The surface covered by this antibody Fv lies on an XRE family transcriptional regulator from Limnoglobus roseus. It comprises a glutamate-rich helix, the short loop that follows it, part of the next helix, and a neighbouring patch from later in the chain.

Target sequence: MPFSGQKMRELREEAGVDREQLANEVGSTKQYISHLENGVKKNPAFDLVERLAKALGTECTAFAADGVAEQEEPPTPKKKPRK

Starting design: VH: QVQLQESGAELVRPGASVKLSCKASGYTDTGGGFNWVKQRPGQGLEWIGNILPGFDLINYNQKFKDKATLTVDKSSNTAYIQLSSPTSEDSAVYYCTRNQNQTRYWGQGTTLTVSA VL: DIQLTQSPALMSASPGEKVTMTCSASSSGRGHYWYQQKPRSSPKPWIYLTSNLVSGVPARFSGSGSGTSYSLTISSMEAEDAATYYCQQNVDQTRTFGGGTKLELK

Predicted starting complex, target first:
């Protein structure tokens, strides 16, 4: 599943945590967190995704891209399931 | 099983400080925050603020910054909201909420009535 | 900072009708959520992060939107869907609820 930096940012802001606070909690850097959220880095290590989910009180699937606002090549994103 | 148990209904006189509680049980992590939401009778929802024990952080809606004080007891996993100098405008249901695995759990709500 | 306007404030639908309600933000925010509330009950999470249904929400519900415009759709109204629906959006470390859309069974 593609990682959604937009969803990560939404969850971080929902928790009320800034990028530096999240980075410190998960053992990363403010810059790397910013790169994930802005789409500069797209393939975080799974262990980091697990630490992000735990820190933000959610599951890894909450970071899954739904294919519209986070669209990236390949040529077309798959449509999200209707049911 | 995840639960948020809020304290019982309160009837207070204007000016008498009041403290409501929300005990969380069944959570498997400590990263989530306790959020407090106010709903006056027949009206919509207002976010008061949250407290994030895993980050040692408190965030307030500016409207409630001088009305509400949020605290948490980490050992009992219990969040508190204290309302200073209550008036009739503070009569409302107060909900606590907390996330677990992409699900936001809501307490049953605590009704506060501030007598005239 | 963000103001959320839900439209319409009140609507009715017969069983089987398609229902669409909207949530407009004064500026782009992050994290868009919907809640269902029935009388004498706490709000129930319904849709998170724009389009994801909370576990147990019927498949006839969907959410969409981007930027400042978001919507909740019921493909075919059922009696149990009569409720008030609230949207919520986050900006930075604050949260804002919309004023609600009351959906009644016609």

Numbering runs sequentially along each chain and follows no antibody convention. Binder residues are marked heavy-chain or light-chain, and unmarked residues belong to the target. All structures and effects on binding are computed predictions, not measurements. Each candidate is made from the baseline, the best design so far, and compared with it.

## Candidate 1

Light-chain arginine 30 is changed to serine in CDR-L1, and light-chain serine 51 to methionine in CDR-L2. The starting design cannot be placed reliably on the target, so none of its residues has known contacts. Set against the baseline, the variant is indistinguishable in predicted binding, and the edits are dropped. Its placement is also uncertain.

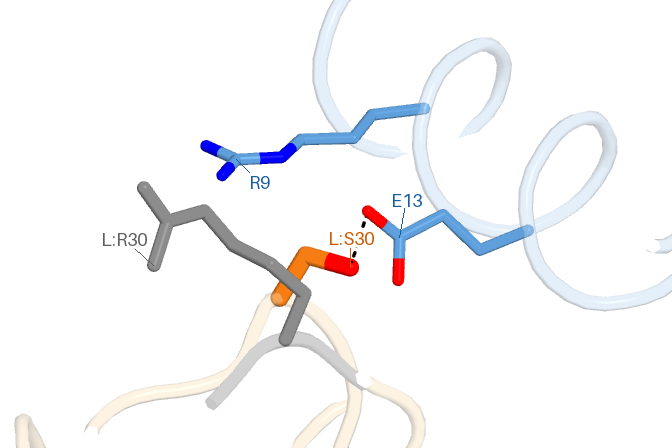
The edit of light-chain arginine 30 (gray) to serine (orange) is shown with target Arg9 and Glu13 (blue). In every panel, a dashed line is a polar contact in that particular model; the text goes by what most predictions agree on, which may be fewer bonds.

## Candidate 2

Light-chain valine 91 to threonine, in CDR-L3, replaces a methyl group with a hydroxyl. The modelled hold on the target is weaker, and valine stays. No dependable pose is available to explain the loss.

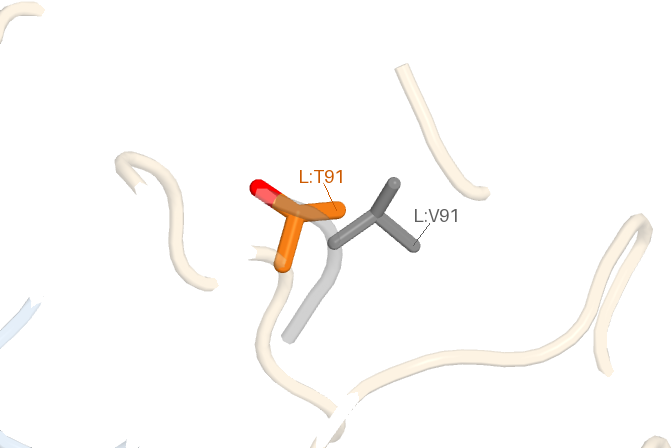
Light-chain valine 91 to threonine is shown, with no target residue near enough to draw.

## Candidate 3

Heavy-chain glycine 32 to glutamate, in CDR-H1, is combined with heavy-chain asparagine 101 to tyrosine, in CDR-H3. The prediction places the pair below the baseline, and it is discarded. Contacts remain unresolved, although an added negative charge may suit this acidic surface poorly.

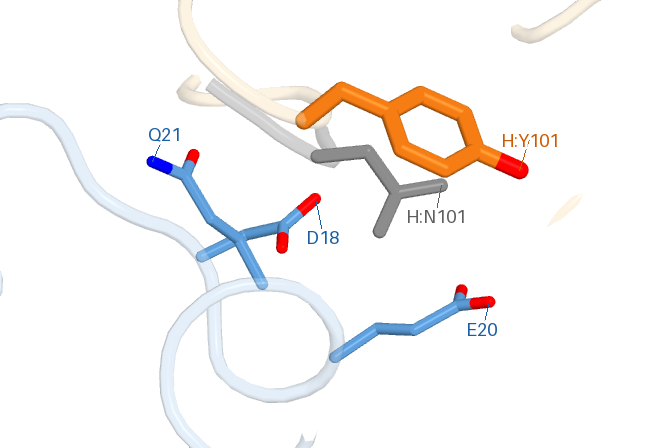
Heavy-chain asparagine 101 to tyrosine appears with target Asp18, Glu20 and Gln21.

## Candidate 4

CDR-L3 is altered by light-chain aspartate 92 to tryptophan and light-chain arginine 95 to lysine. The predicted grip stays about as it was, and neither edit is kept. The tryptophan only grazes Glu13, while the lysine forms a salt bridge with Glu14 and a hydrogen bond to its backbone. These plausible contacts bring no evident net gain.

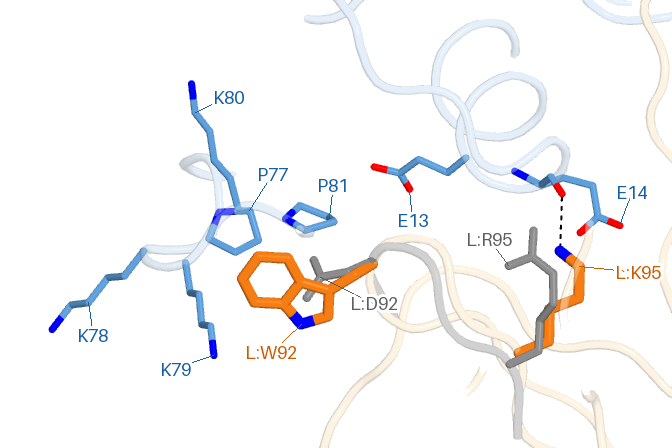
Light-chain aspartate 92 to tryptophan and arginine 95 to lysine are shown with target Glu13, Glu14 and Pro77 through Pro81.

## Candidate 5

Heavy-chain leucine 52 is changed to tryptophan in CDR-H2, alongside heavy-chain asparagine 101 to arginine and heavy-chain glutamine 102 to leucine in CDR-H3. This binder is expected to bind less avidly than the baseline and is set aside. With the edits made together and the pose uncertain, none can be singled out as the cause.

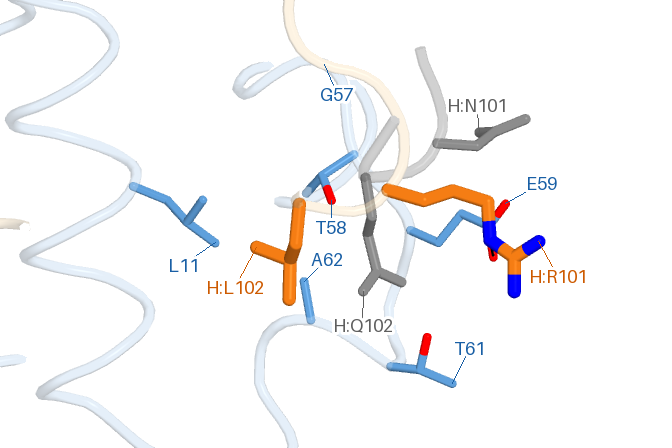
Heavy-chain asparagine 101 to arginine and glutamine 102 to leucine appear with target residues including Leu11, Gly57, Thr58 and Glu59.

## Candidate 6

Light-chain asparagine 90 to leucine, in CDR-L3, exchanges an amide for a hydrophobic group of similar size. It leaves an about equally good predicted binder and is not retained. The leucine makes only glancing contact with Glu13 and Glu14, perhaps too little to matter.

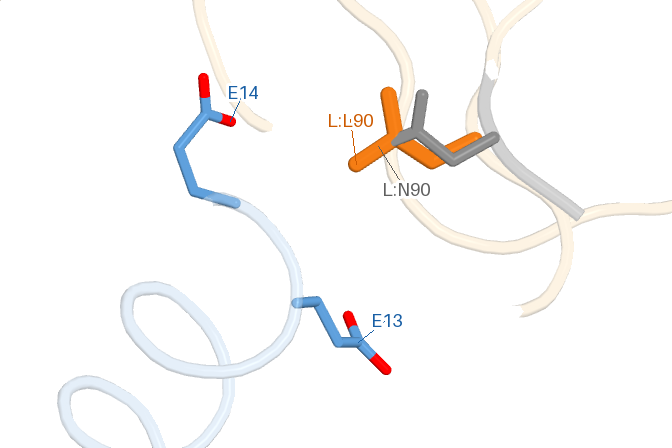
Light-chain asparagine 90 to leucine is shown with target Glu13 and Glu14.

## Candidate 7

Heavy-chain asparagine 101 to tyrosine is made alone. Compared with the baseline, its computed binding is indistinguishable, so asparagine remains. The pose is again unresolved, but the comparison suggests that the heavy-chain glutamate at position 32 contributes to the loss in candidate 3.

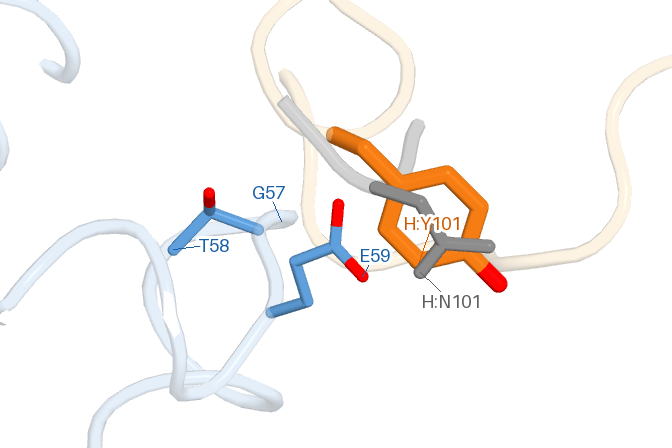
Heavy-chain asparagine 101 to tyrosine is drawn with target Gly57, Thr58 and Glu59.

## Candidate 8

Heavy-chain glutamine 102 to histidine and heavy-chain arginine 104 to threonine, both in CDR-H3, accompany light-chain arginine 30 to phenylalanine in CDR-L1. The modelled hold on the target is far stronger, and this candidate becomes the baseline.

Heavy-chain His102 lies against Glu10, Leu11 and Glu14 and hydrogen-bonds to Glu14. Light-chain Phe30 rests on Arg9, Glu10 and Glu13, whereas heavy-chain Thr104 has no persistent contact. The rings probably suit this helix because its long charged side chains offer aliphatic stems for packing. Removing the arginines may also help, and the individual contributions cannot be separated.

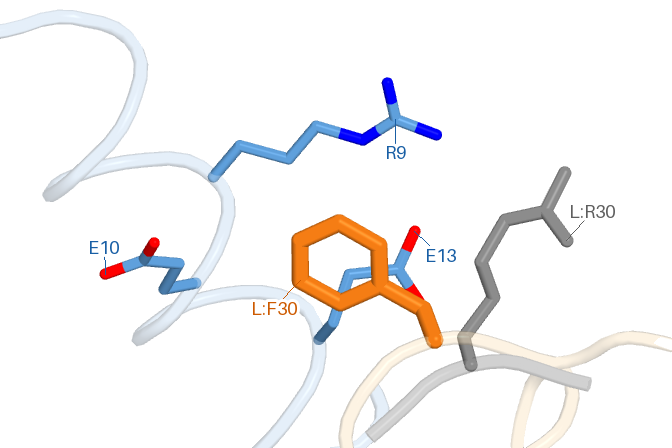
Light-chain arginine 30 to phenylalanine is shown with target Arg9, Glu10 and Glu13.

## Candidate 9

Light-chain glutamine 93 is changed to arginine in CDR-L3. The glutamine sits against Gly16 and hydrogen-bonds to its backbone and to Gln21. The calculation puts the variant far below the baseline, and it is rejected.

Arginine gains a salt bridge with Asp18 and still bonds to Gln21, but touches Gly16 without the backbone bond. Heavy-chain Leu57 also loses its packing against Gln21, and light-chain Arg95 its bond to the Glu13 backbone. The new charge pair apparently cannot compensate for these disruptions.

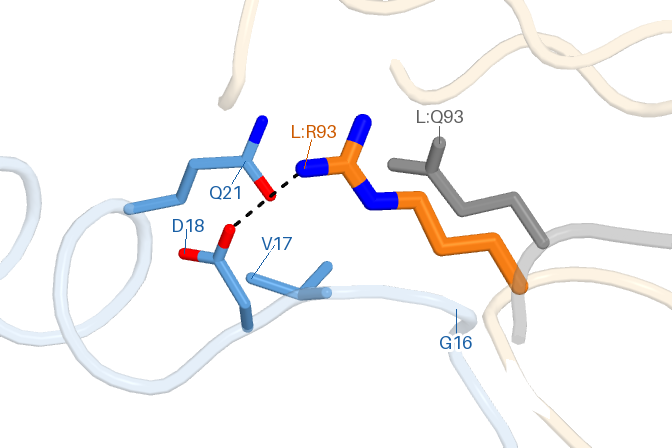
Light-chain glutamine 93 to arginine appears with target Gly16, Val17, Asp18 and Gln21.

## Candidate 10

Heavy-chain aspartate 29, which rests against Gly57 from CDR-H1, is changed to serine. The predicted grip is essentially unchanged, and the baseline stands. Serine makes the same contact, which suggests that the charge matters little here.

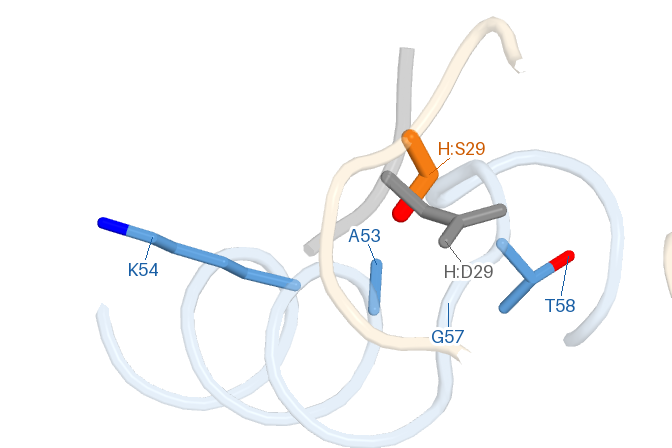
Heavy-chain aspartate 29 to serine is shown with target Ala53, Lys54, Gly57 and Thr58.

## Candidate 11

Light-chain glutamine 93 to threonine is paired with light-chain arginine 95 to leucine. The glutamine hydrogen-bonds to the Gly16 backbone and Gln21, and the arginine to the backbone of Glu13 and Glu14. The variant is expected to bind far less avidly than the baseline and is dropped.

It can no longer be positioned with confidence. Threonine is shorter than glutamine and the leucine side chain cannot donate hydrogen bonds, so CDR-L3 probably loses its anchorage, though the share of each edit is unknown.

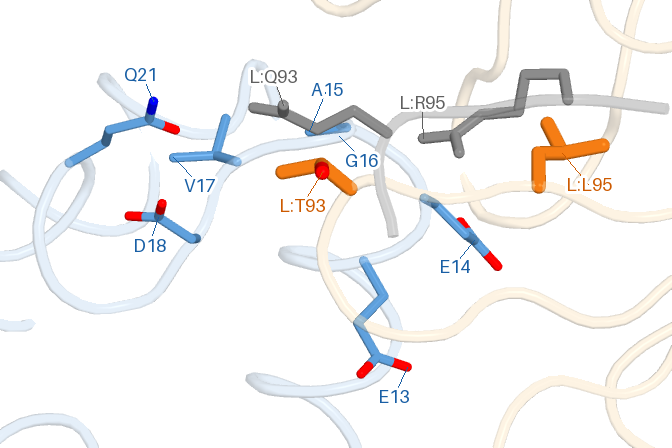
Light-chain glutamine 93 to threonine and arginine 95 to leucine appear with target Glu13 through Asp18 and Gln21.

## Candidate 12

Heavy-chain leucine 52, which contacts Ala15 from CDR-H2, is changed to isoleucine. The edit yields a stronger predicted binder and is carried forward. Isoleucine lies against Gly16 instead. Since size and hydrophobicity are nearly conserved, branching closer to the backbone may fit the turn after the target helix better.

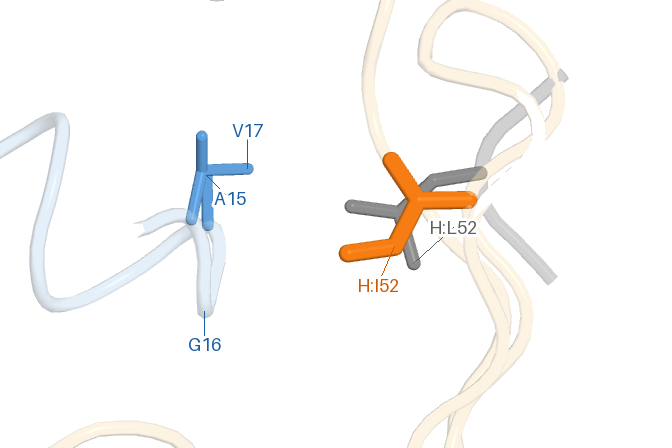
Heavy-chain leucine 52 to isoleucine is drawn with target Ala15, Gly16 and Val17.

## Candidate 13

Light-chain asparagine 52 to tyrosine, in CDR-L2, is combined with light-chain arginine 95 to alanine. The asparagine has no consistent contact, while the arginine bonds to the backbone of Glu13 and Glu14. Against the baseline, predicted binding is far inferior, and both edits are discarded.

The tyrosine touches and hydrogen-bonds to Asp66, but the alanine makes no lasting contact and the binder shifts. Heavy-chain Ile52 leaves Gly16, heavy-chain Asn99 loses its bond to the Glu14 backbone, and the backbone of heavy-chain His102 no longer bonds to Glu14. Loss of the arginine is a likely cause, consistent with candidate 11, although neither candidate isolates it.

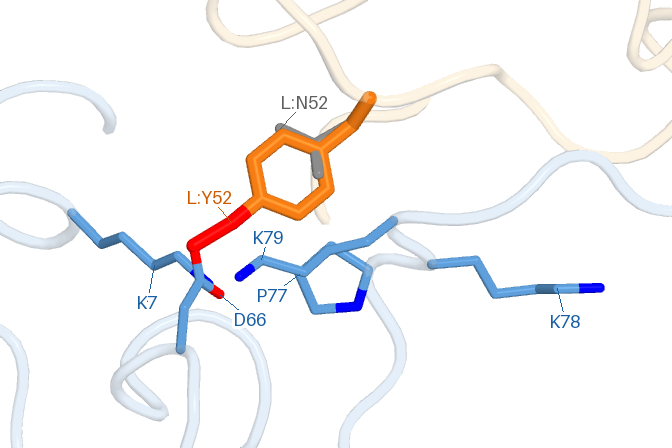
Light-chain asparagine 52 to tyrosine is shown with target Lys7, Asp66 and Pro77 through Lys79.

## Candidate 14

Light-chain asparagine 90 to leucine is made in the present baseline, where the asparagine just brushes Glu13 and Glu14. The modelled hold is far weaker, and the edit is not kept. Leucine packs against Glu14, which does not explain so large a loss. The same edit is neutral in candidate 6, so its effect appears to depend on the surrounding sequence.

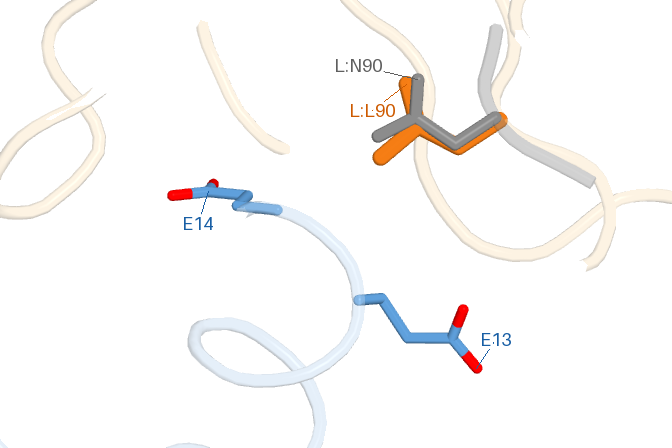
Light-chain asparagine 90 to leucine appears beside target Glu13 and Glu14.

## Candidate 15

Heavy-chain glycine 32 to proline is combined with light-chain asparagine 90 to leucine. The glycine has no stable contact, and the asparagine lightly touches Glu13 and Glu14. The prediction places the pair above the baseline, and both edits are adopted.

The leucine now packs against Glu13 as well as Glu14, the proline only skims Gly57, and heavy-chain Asn99 loses its bond to the Glu14 backbone. Proline is the sole difference from candidate 14, so it accounts for the recovery when leucine is present. It may act indirectly, by stiffening CDR-H1 and adjusting how the binder sits; its effect without the leucine is untested.

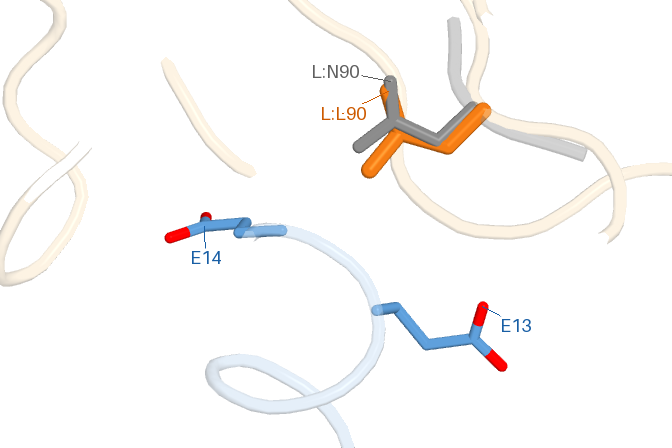
Light-chain asparagine 90 to leucine is drawn with target Glu13 and Glu14.

## Candidate 16

The new baseline is altered by light-chain glutamine 93 to arginine, replacing a side chain that bonds to the Gly16 backbone and Gln21. The predicted grip is loosened, and glutamine stays.

Arginine lies against Gly16 and Asp18 and forms a salt bridge with the latter, while heavy-chain Ile52 gains contact with Val17. The glutamine's hydrogen bonds are lost, however. As in candidate 9, the bond to the Gly16 backbone seems more valuable than the charge pair.

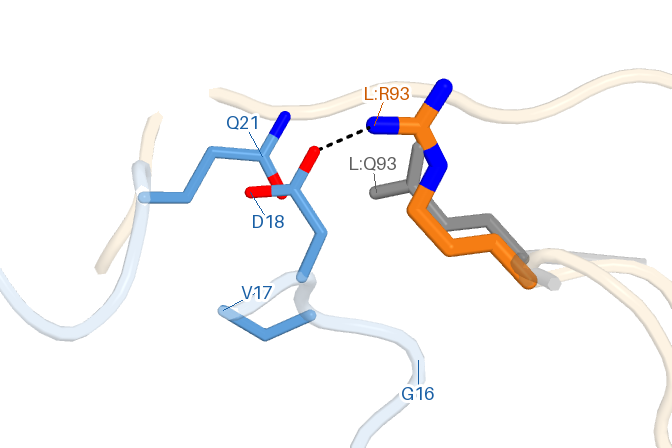
Light-chain glutamine 93 to arginine is shown with target Gly16, Val17, Asp18 and Gln21.

## Final design and target preferences

Candidate 15 is the best design overall, with a confidently modelled interface and far better predicted binding than the start. It carries heavy-chain Pro32, Ile52, His102 and Thr104, and light-chain Phe30 and Leu90.

Final sequence: VH: QVQLQESGAELVRPGASVKLSCKASGYTDTGPGFNWVKQRPGQGLEWIGNIIPGFDLINYNQKFKDKATLTVDKSSNTAYIQLSSPTSEDSAVYYCTRNQNHTTYWGQGTTLTVSA VL: DIQLTQSPALMSASPGEKVTMTCSASSSGFGHYWYQQKPRSSPKPWIYLTSNLVSGVPARFSGSGSGTSYSLTISSMEAEDAATYYCQQLVDQTRTFGGGTKLELK

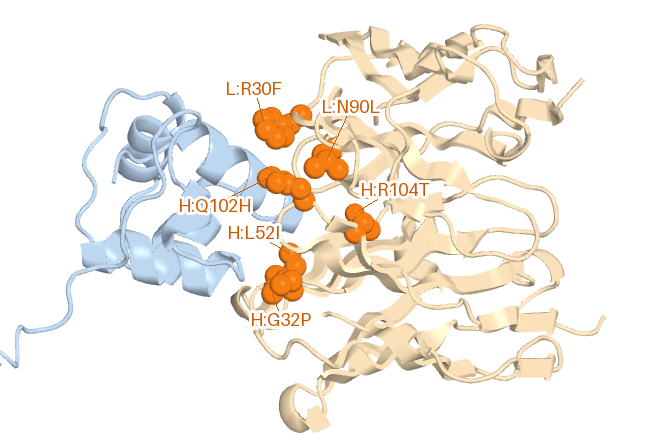
The whole final complex shows the target in pale blue and the binder in pale orange, with side chains that differ from the start as orange spheres.

The predictions favor rings and aliphatic side chains along the target helix from Arg9 to Glu14, with hydrogen-bonding partners around Glu14. Light-chain Phe30, Leu49 and Leu90 supply packing, while heavy-chain His102 and light-chain Tyr33 each pack against Glu14 and bond to it.

At the helix end and the following loop, they favor polar side chains that reach the target backbone: light-chain Arg95 at Glu13 and Glu14, and light-chain Gln93 and heavy-chain Asn59 at Gly16. Hydrophobic residues lie alongside, with heavy-chain Ile52 on Gly16 and heavy-chain Phe55 and Leu57 on Val17 and Gln21. The phenylalanine also covers Leu22, Glu25 and Ala55, and heavy-chain Asn101 bonds to Thr58. Several of these positions are never varied, so their roles rest on modelled contacts alone.

The predictions disfavor trading light-chain Gln93 for an arginine that pairs with Asp18, and combinations that put a nonpolar residue in place of light-chain Arg95. They favor light-chain Leu90 only in the company of heavy-chain Pro32.